# Fitting an antibody to a Lar family restriction alleviation protein

The surface this antibody covers is a loop running into a strand, together with neighboring strand residues. It offers exposed hydrophobic side chains, polar side chains and backbone groups open to hydrogen bonding. It belongs to a Lar family restriction alleviation protein from Acinetobacter, and the binder is an antibody Fv.

Target sequence: MDFQNIIKARQAITDKHGTKKPQLTFGGEMPCPICDKGTLGYQISAVNGHINASCETEECVHWME

Starting design: VH: QVQLVQSGAEVKKPGASVKVSCETSGYTNTVYLMSWVRQAPGHGLEWMGWILSGFGLINYAQKLQGRVTMTTDTSTSTAYMELRSLRSDDTAVYYCARLDERIMSYAYWGQGTLVTVSS VL: DIQMTQSPSSVSASVGDRVTITCRASQGIEDALAWFQHKPGKAPKLLIYAADNLQSGVPSRFSGSGSGTDFTLTISSLQPEDFATYYCQQLYNNTVTFGQGTRLEIK

Computed backbone of the complex, before any changes:
Amino acid sequence: MDFQNIIKARQAITDKHGTKKPQLTFGGEMPCPICDKGTLGYQISAVNGHINASCETEECVHWME
Amino acid sequence: QVQLVQSGAEVKKPGASVKVSCETSGYTNTVYLMSWVRQAPGHGLEWMGWILSGFGLINYAQKLQGRVTMTTDTSTSTAYMELRSLRSDDTAVYYCARLDERIMSYAYWGQGTLVTVSS
Amino acid sequence: DIQMTQSPSSVSASVGDRVTITCRASQGIEDALAWFQHKPGKAPKLLIYAADNLQSGVPSRFSGSGSGTDFTLTISSLQPEDFATYYCQQLYNNTVTFGQGTRLEIK
Repeated sequence: MDFQNIIKARQAITDKHGTKKPQLTFGGEMPCPICDKGTLGYQISAVNGHINASCETEECVHWME
Repeated sequence: QVQLVQSGAEVKKPGASVKVSCETSGYTNTVYLMSWVRQAPGHGLEWMGWILSGFGLINYAQKLQGRVTMTTDTSTSTAYMELRSLRSDDTAVYYCARLDERIMSYAYWGQGTLVTVSS
Repeated sequence: DIQMTQSPSSVSASVGDRVTITCRASQGIEDALAWFQHKPGKAPKLLIYAADNLQSGVPSRFSGSGSGTDFTLTISSLQPEDFATYYCQQLYNNTVTFGQGTRLEIK
């Protein structure tokens, strides 16, 4: 697991949505900032603001908080 | 332009089940938050629950716990709502509504599906 | 559950009138409130999000205000196409609740 890639991808999500805990658990997709080929799918929790995300590209970036 | 197209009207008997579909076009994301909302004749809008496609998270309205199932099929961009053990007071127009995550509000709505439950 | 109470239940008004509809939450919901217009045979239409933001394509005669527990939708000069039922909706802390609705009728 490459923590620098996780930090970069997480930053892209928080750059888009901010760092404030959302009122509804929601999610989205963006072009993956790590591999530039795949789609990064993500979810942001209304309970605690934690982010779960996964790139569709094999061996790219995936994490759960 | 985002469009949500729902399945056609249905007539059911008490005790049966109904499954309403909601297909999205003009929006390619497989991760999205979909709510289902209904309106019985002479009543206001009632939220039924939401499902987060791609992550399998679900929150049903407490009143409907145990009778409702929401699912999605990402290969067809379609969301489903199934309501079981139908009663006459489930007669309503059923809507799907998709969250616009940029504004955190339900900006996109299906045309509605009339479900009539009568003996 | 967060209860949303709208006032009035109905209002009768003329074209050109200023109309104010209120919505009260049973607990604080910050600005997590939306307003919808609903006409028979049509899907609900989003007017206002996050209490006071006008949705794209909605006429500027619609405005929202409030935070916490008390919220207001205002139509500054009523038009013939504005006769509809209006709903507030809270979207706070993973829950969603509609108000009971306010029917706006032609006088």

All structures and binding outcomes here are model predictions, so experiments could show something different. Numbering is sequential along each chain, not by an antibody scheme.

Initially, the light chain gathers around target Q23 to T25, while the heavy chain covers target L24 to E29 and reaches across to target G41 to Q43. Each mutant is made from the running best, beginning with this design.

## Heavy L33P/light Y92W

Predicted affinity for this mutant is sharply down. Beforehand, heavy L33 rests against target L24 and light Y92 against target Q23; afterward, the antibody cannot be placed reliably. Proline restricts the backbone and tryptophan adds bulk, but neither can be singled out as the cause.

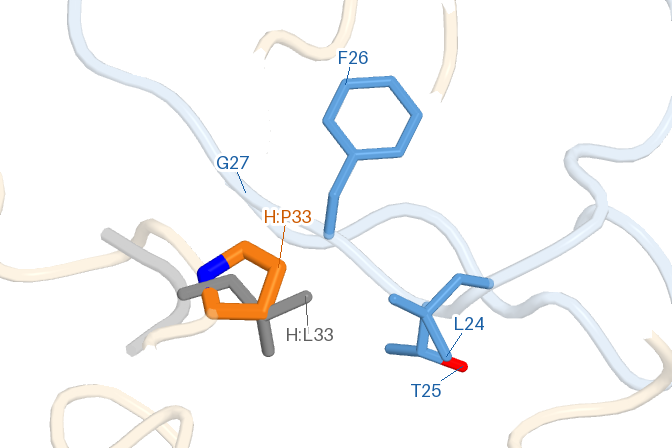
Heavy L33P beside target L24 to G27, with the old side chain gray, the new one orange and target residues blue. Throughout, dashed lines are the polar contacts of just the one model drawn; a bond that most other predictions lack is treated as absent in the text.

## Heavy V31Y/F55I

With heavy V31Y/F55I installed, the antibody is expected to be a far poorer binder. Heavy V31 lies along target G27, G28 and E29, while heavy F55 covers target G41, Y42, Q43 and N52. The mutant has no dependable bound structure. Enlarging one side chain while removing the other's flat ring may spoil the fit against these strands.

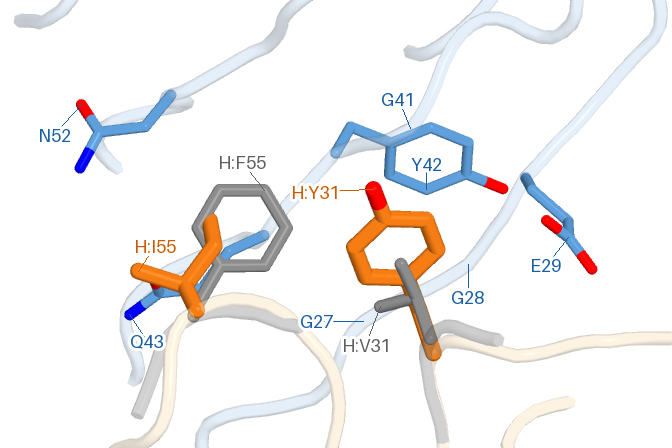
Heavy V31Y/F55I with target G27 to E29, G41 to Q43 and N52.

## Heavy V31T

Relative to the running best, heavy V31T greatly weakens the predicted association. Threonine keeps valine's contacts and adds a hydrogen bond to target E29, so the contacts do not explain the loss. Possibly, burying a hydroxyl costs more than the new bond repays. The starting design remains the running best.

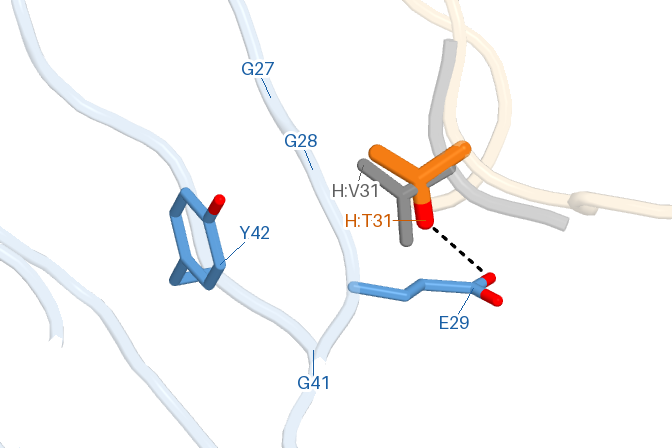
Heavy V31T alongside target G27, G28 and E29.

## Heavy L33N/light N94D

Computed affinity is up for this pair, which becomes the running best. Heavy N33 trades leucine's contact with target L24 for a hydrogen bond to the backbone of target T25. Light D94 preserves asparagine's bonds to target Q23 and T25. Nearby, heavy M104 and Y106 settle against target L24, while light N93 loses a bond to target Q23.

An amide suits exposed backbone, making heavy N33 a plausible contributor, although the two mutations' effects cannot be separated.

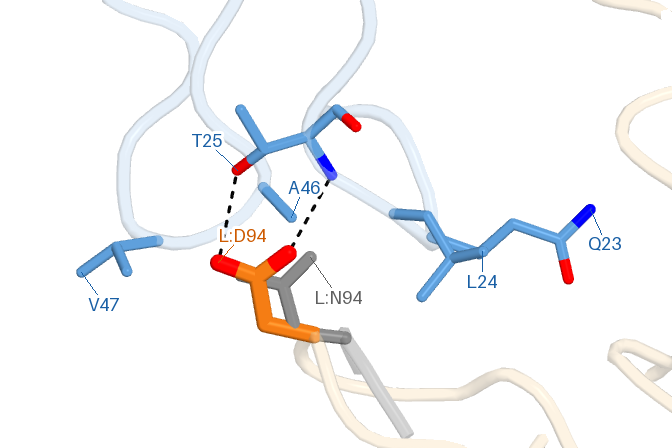
Light N94D near target Q23, L24, T25 and A46.

## Heavy M104S/light T95V

With these mutations in place, the model predicts an inferior binder. Heavy M104 touches target L24 and F26, whereas serine makes no lasting contact. Light T95 only grazes target L24, and valine finds no hold there. Light D94 also loses contact with target A46. Reduced hydrophobic coverage may be responsible, though either mutation could contribute.

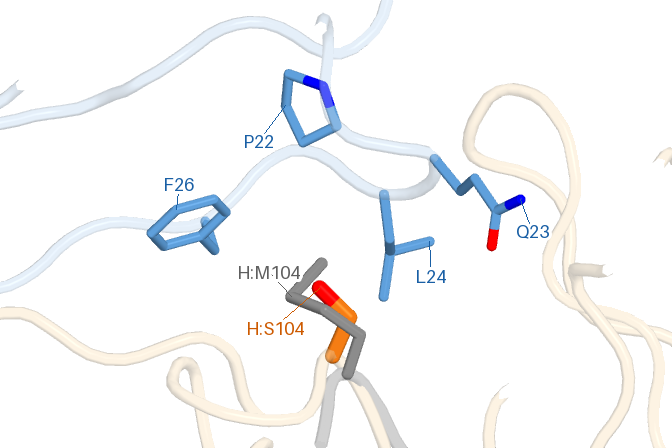
Heavy M104S facing target P22, Q23, L24 and F26.

## Heavy M104A

Compared with the running best, heavy M104A weakens the modelled association. Like serine, alanine gives up the contacts with target L24 and F26, this time with no second mutation involved. Being nonpolar is apparently insufficient when the side chain is too short to reach.

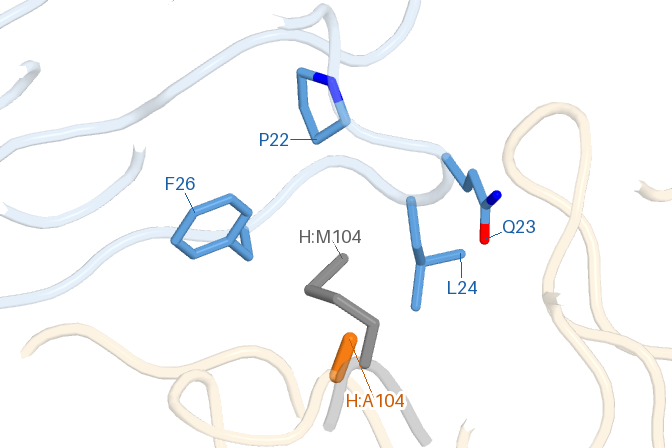
Heavy M104A with target P22, Q23, L24 and F26.

## Heavy M104I

Predicted affinity goes up with heavy M104I, and the mutation is carried forward. Isoleucine retains contact with target F26, though not L24 in this structure. Heavy L99 now also meets target F26, and heavy E101 meets target H17. Taken with serine and alanine, this suggests the position needs hydrophobic bulk, which branched isoleucine may present more rigidly than methionine.

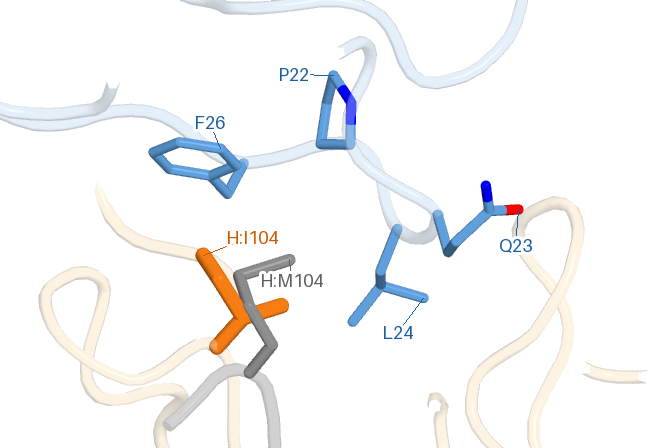
Heavy M104I beside target P22, Q23, L24 and F26.

## Heavy G54K

Carrying heavy G54K, the antibody is expected to bind about equally well. Glycine has no persistent target contact, and lysine merely brushes target S54. Elsewhere, heavy N29 and T30 release target E29, while heavy T28, V31 and Y32 gain contacts with target G28 or E29. These shifts may cancel out, and the mutation is not kept.

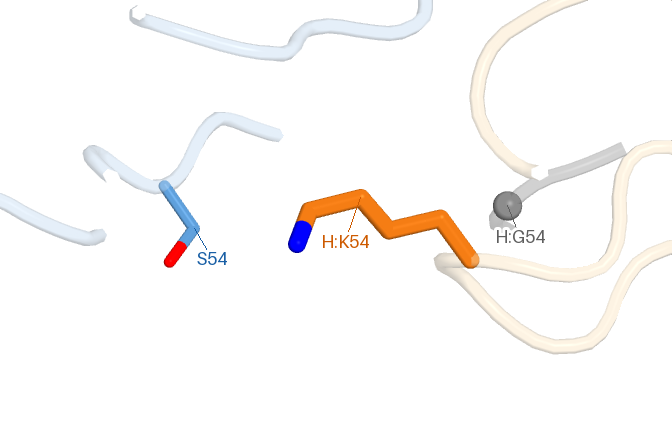
Heavy G54K near target S54.

## Heavy G54K/E101A

Against the running best, this pair weakens the computed association. Heavy K54 has no stable partner on the target. Heavy A101 still touches target F26 but lacks glutamate's contact with target H17. Since heavy G54K alone is roughly neutral, losing glutamate's reach or charge is the likelier cause.

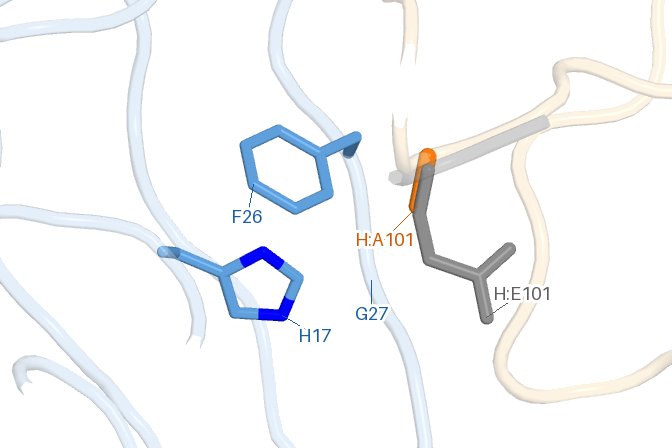
Heavy E101A with target H17, F26 and G27.

## Heavy S105A

Predicted affinity is essentially flat for heavy S105A, so serine stays. Neither side chain consistently engages the target. Heavy E101 loses contact with target H17, and light A32 with target Q23, at no evident cost. The value of heavy E101 therefore probably goes beyond touching that histidine.

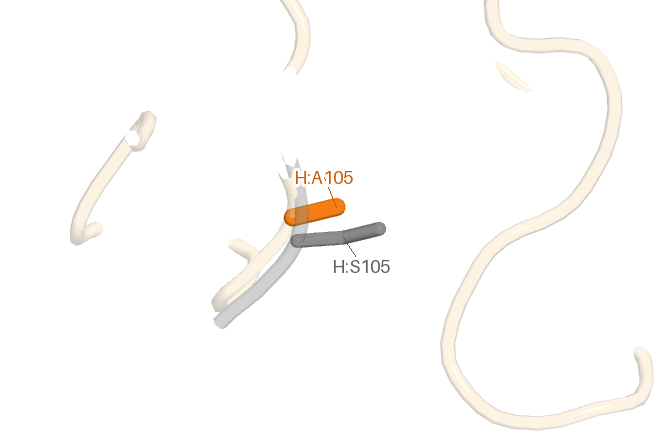
Heavy S105A, with no target residue close enough to draw.

## Heavy N33I/L57G

With heavy N33I/L57G installed, a much weaker binder is predicted. Heavy I33 touches target F26, but its side chain cannot hydrogen-bond to the backbone of target T25. Heavy G57 gives up leucine's contact with target Q43. Despite some gains elsewhere, heavy L52 and L99 also come away from target F26. Both the missing bond and the altered packing could matter.

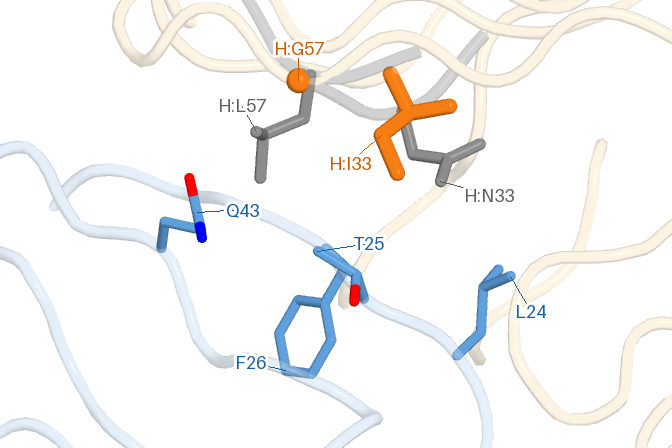
Heavy N33I/L57G around target L24, T25, F26 and Q43.

## Heavy V31Y/light Y92W

Relative to the running best, this mutant associates less strongly in the model. Heavy Y31 extends to target G41 but loses the hydrogen bond from its backbone to target E29. Light W92 lies against target Q23, as tyrosine does. The lost bond hints that a large ring fits poorly at heavy position 31, although tryptophan may share the blame.

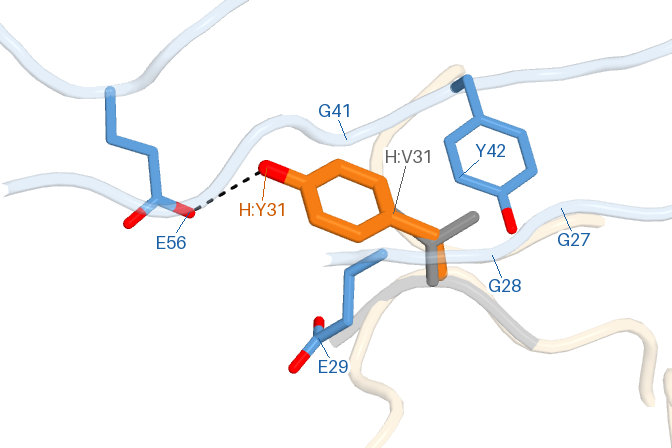
Heavy V31Y near target G27, G28, E29 and G41.

## Heavy L99R/Y106F

Computed affinity drops steeply for this pair. Heavy L99 contacts target L24 and F26, while arginine keeps only F26. Heavy Y106 also rests on target L24, which phenylalanine scarcely reaches. Heavy E101 gains a salt bridge to target K16 but leaves target H17 and F26. Putting a charge into a hydrophobic patch while thinning its heavy-chain cover is a plausible explanation.

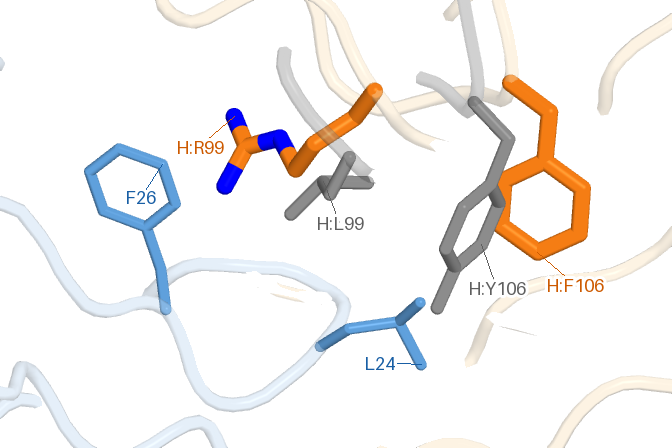
Heavy L99R/Y106F beside target L24 and F26.

## Heavy L52Y

With heavy L52Y in place, the antibody is expected to bind far less well. Leucine sits against target F26 and Q43, and the tyrosine mutant yields no trustworthy arrangement of the complex. A long, rigid ring may not fit between those neighbors. The running best still carries just heavy L33N/M104I and light N94D.

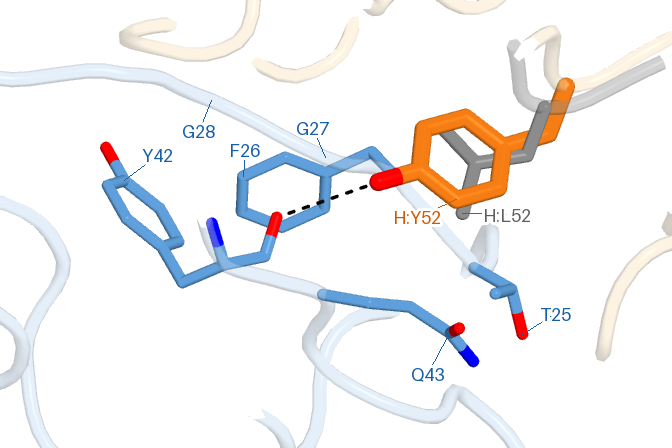
Heavy L52Y near target T25 to G28, Y42 and Q43.

## Heavy Y106W

Heavy Y106W strengthens the predicted association relative to the running best and is carried forward. Both rings contact target L24, but tryptophan offers a broader nonpolar face. Heavy N33 additionally touches target F26 and hydrogen-bonds to the backbone of target G27, which heavy L52 now contacts too. The benefit may thus include a closer fit along the adjoining strand.

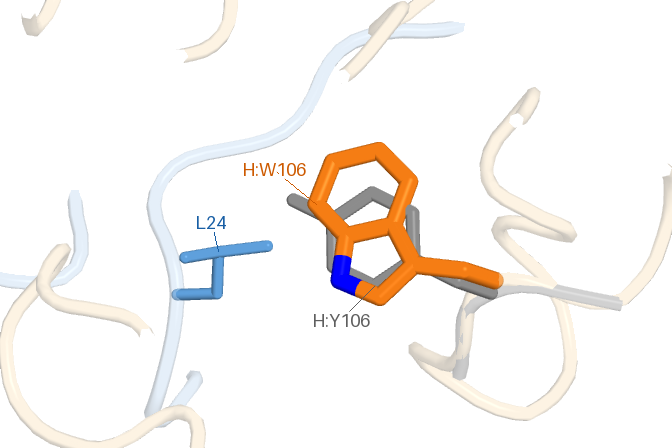
Heavy Y106W next to target L24.

## Heavy L57R

Modelled affinity stays about level with heavy L57R, and leucine is retained. In the running best, heavy L57 leans on target T25, and arginine does the same. Its hydrocarbon stem can probably stand in for leucine while the charged tip stays in water.

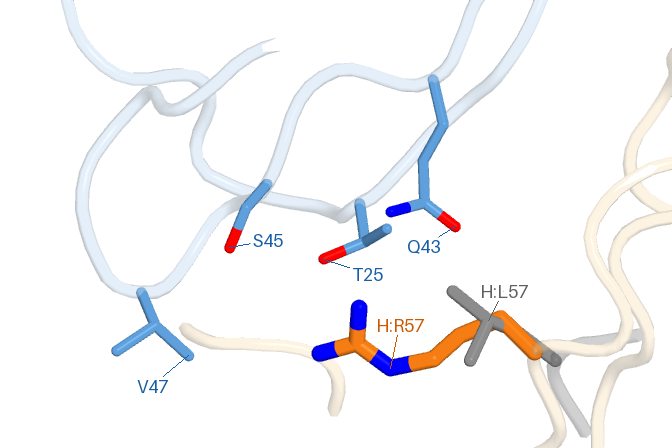
Heavy L57R with target T25, Q43, S45 and V47.

## The resulting design and the target's preferences

The overall best carries heavy L33N/M104I/Y106W and light N94D. It is predicted to bind far better than the starting design, with a confidently modelled interface.

Final design: VH: QVQLVQSGAEVKKPGASVKVSCETSGYTNTVYNMSWVRQAPGHGLEWMGWILSGFGLINYAQKLQGRVTMTTDTSTSTAYMELRSLRSDDTAVYYCARLDERIISWAYWGQGTLVTVSS VL: DIQMTQSPSSVSASVGDRVTITCRASQGIEDALAWFQHKPGKAPKLLIYAADNLQSGVPSRFSGSGSGTDFTLTISSLQPEDFATYYCQQLYNDTVTFGQGTRLEIK

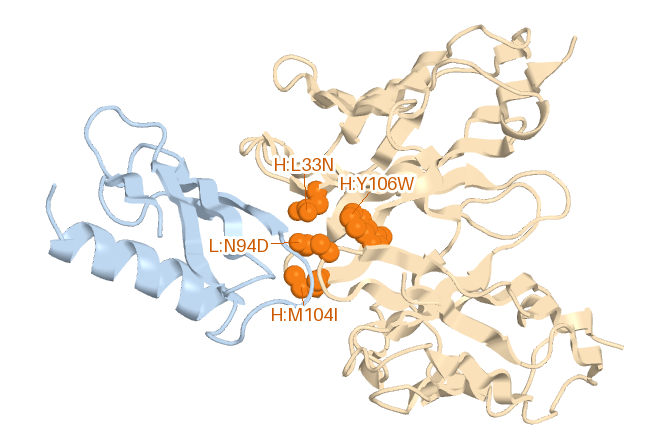
The whole final complex, with the target pale blue, the binder pale orange and side chains that differ from the start as orange spheres.

The predictions favor substantial hydrophobic side chains around target L24 and F26, supplied by heavy L52, L99, I104 and W106. Heavy F55 adds an aromatic face over target G41 to Q43, and small, nonpolar heavy V31 suits target G27 and G28.

Polar partners complete the modelled fit. Heavy N33 bonds to the backbone of target T25 and G27, and light D94 to target Q23 and T25, though their benefit is seen only as a pair. Heavy T30 bonds to target E29, and acidic heavy E101 forms a salt bridge with target K16.

The predictions argue against a short side chain at heavy 104, threonine at heavy 31 and tyrosine at heavy 52. Paired mutations also caution, less directly, against removing heavy E101, charging heavy 99, or placing proline or isoleucine at heavy 33. Heavy 54, 57 and 105 tolerate the single mutations tried, but offer no predicted gain.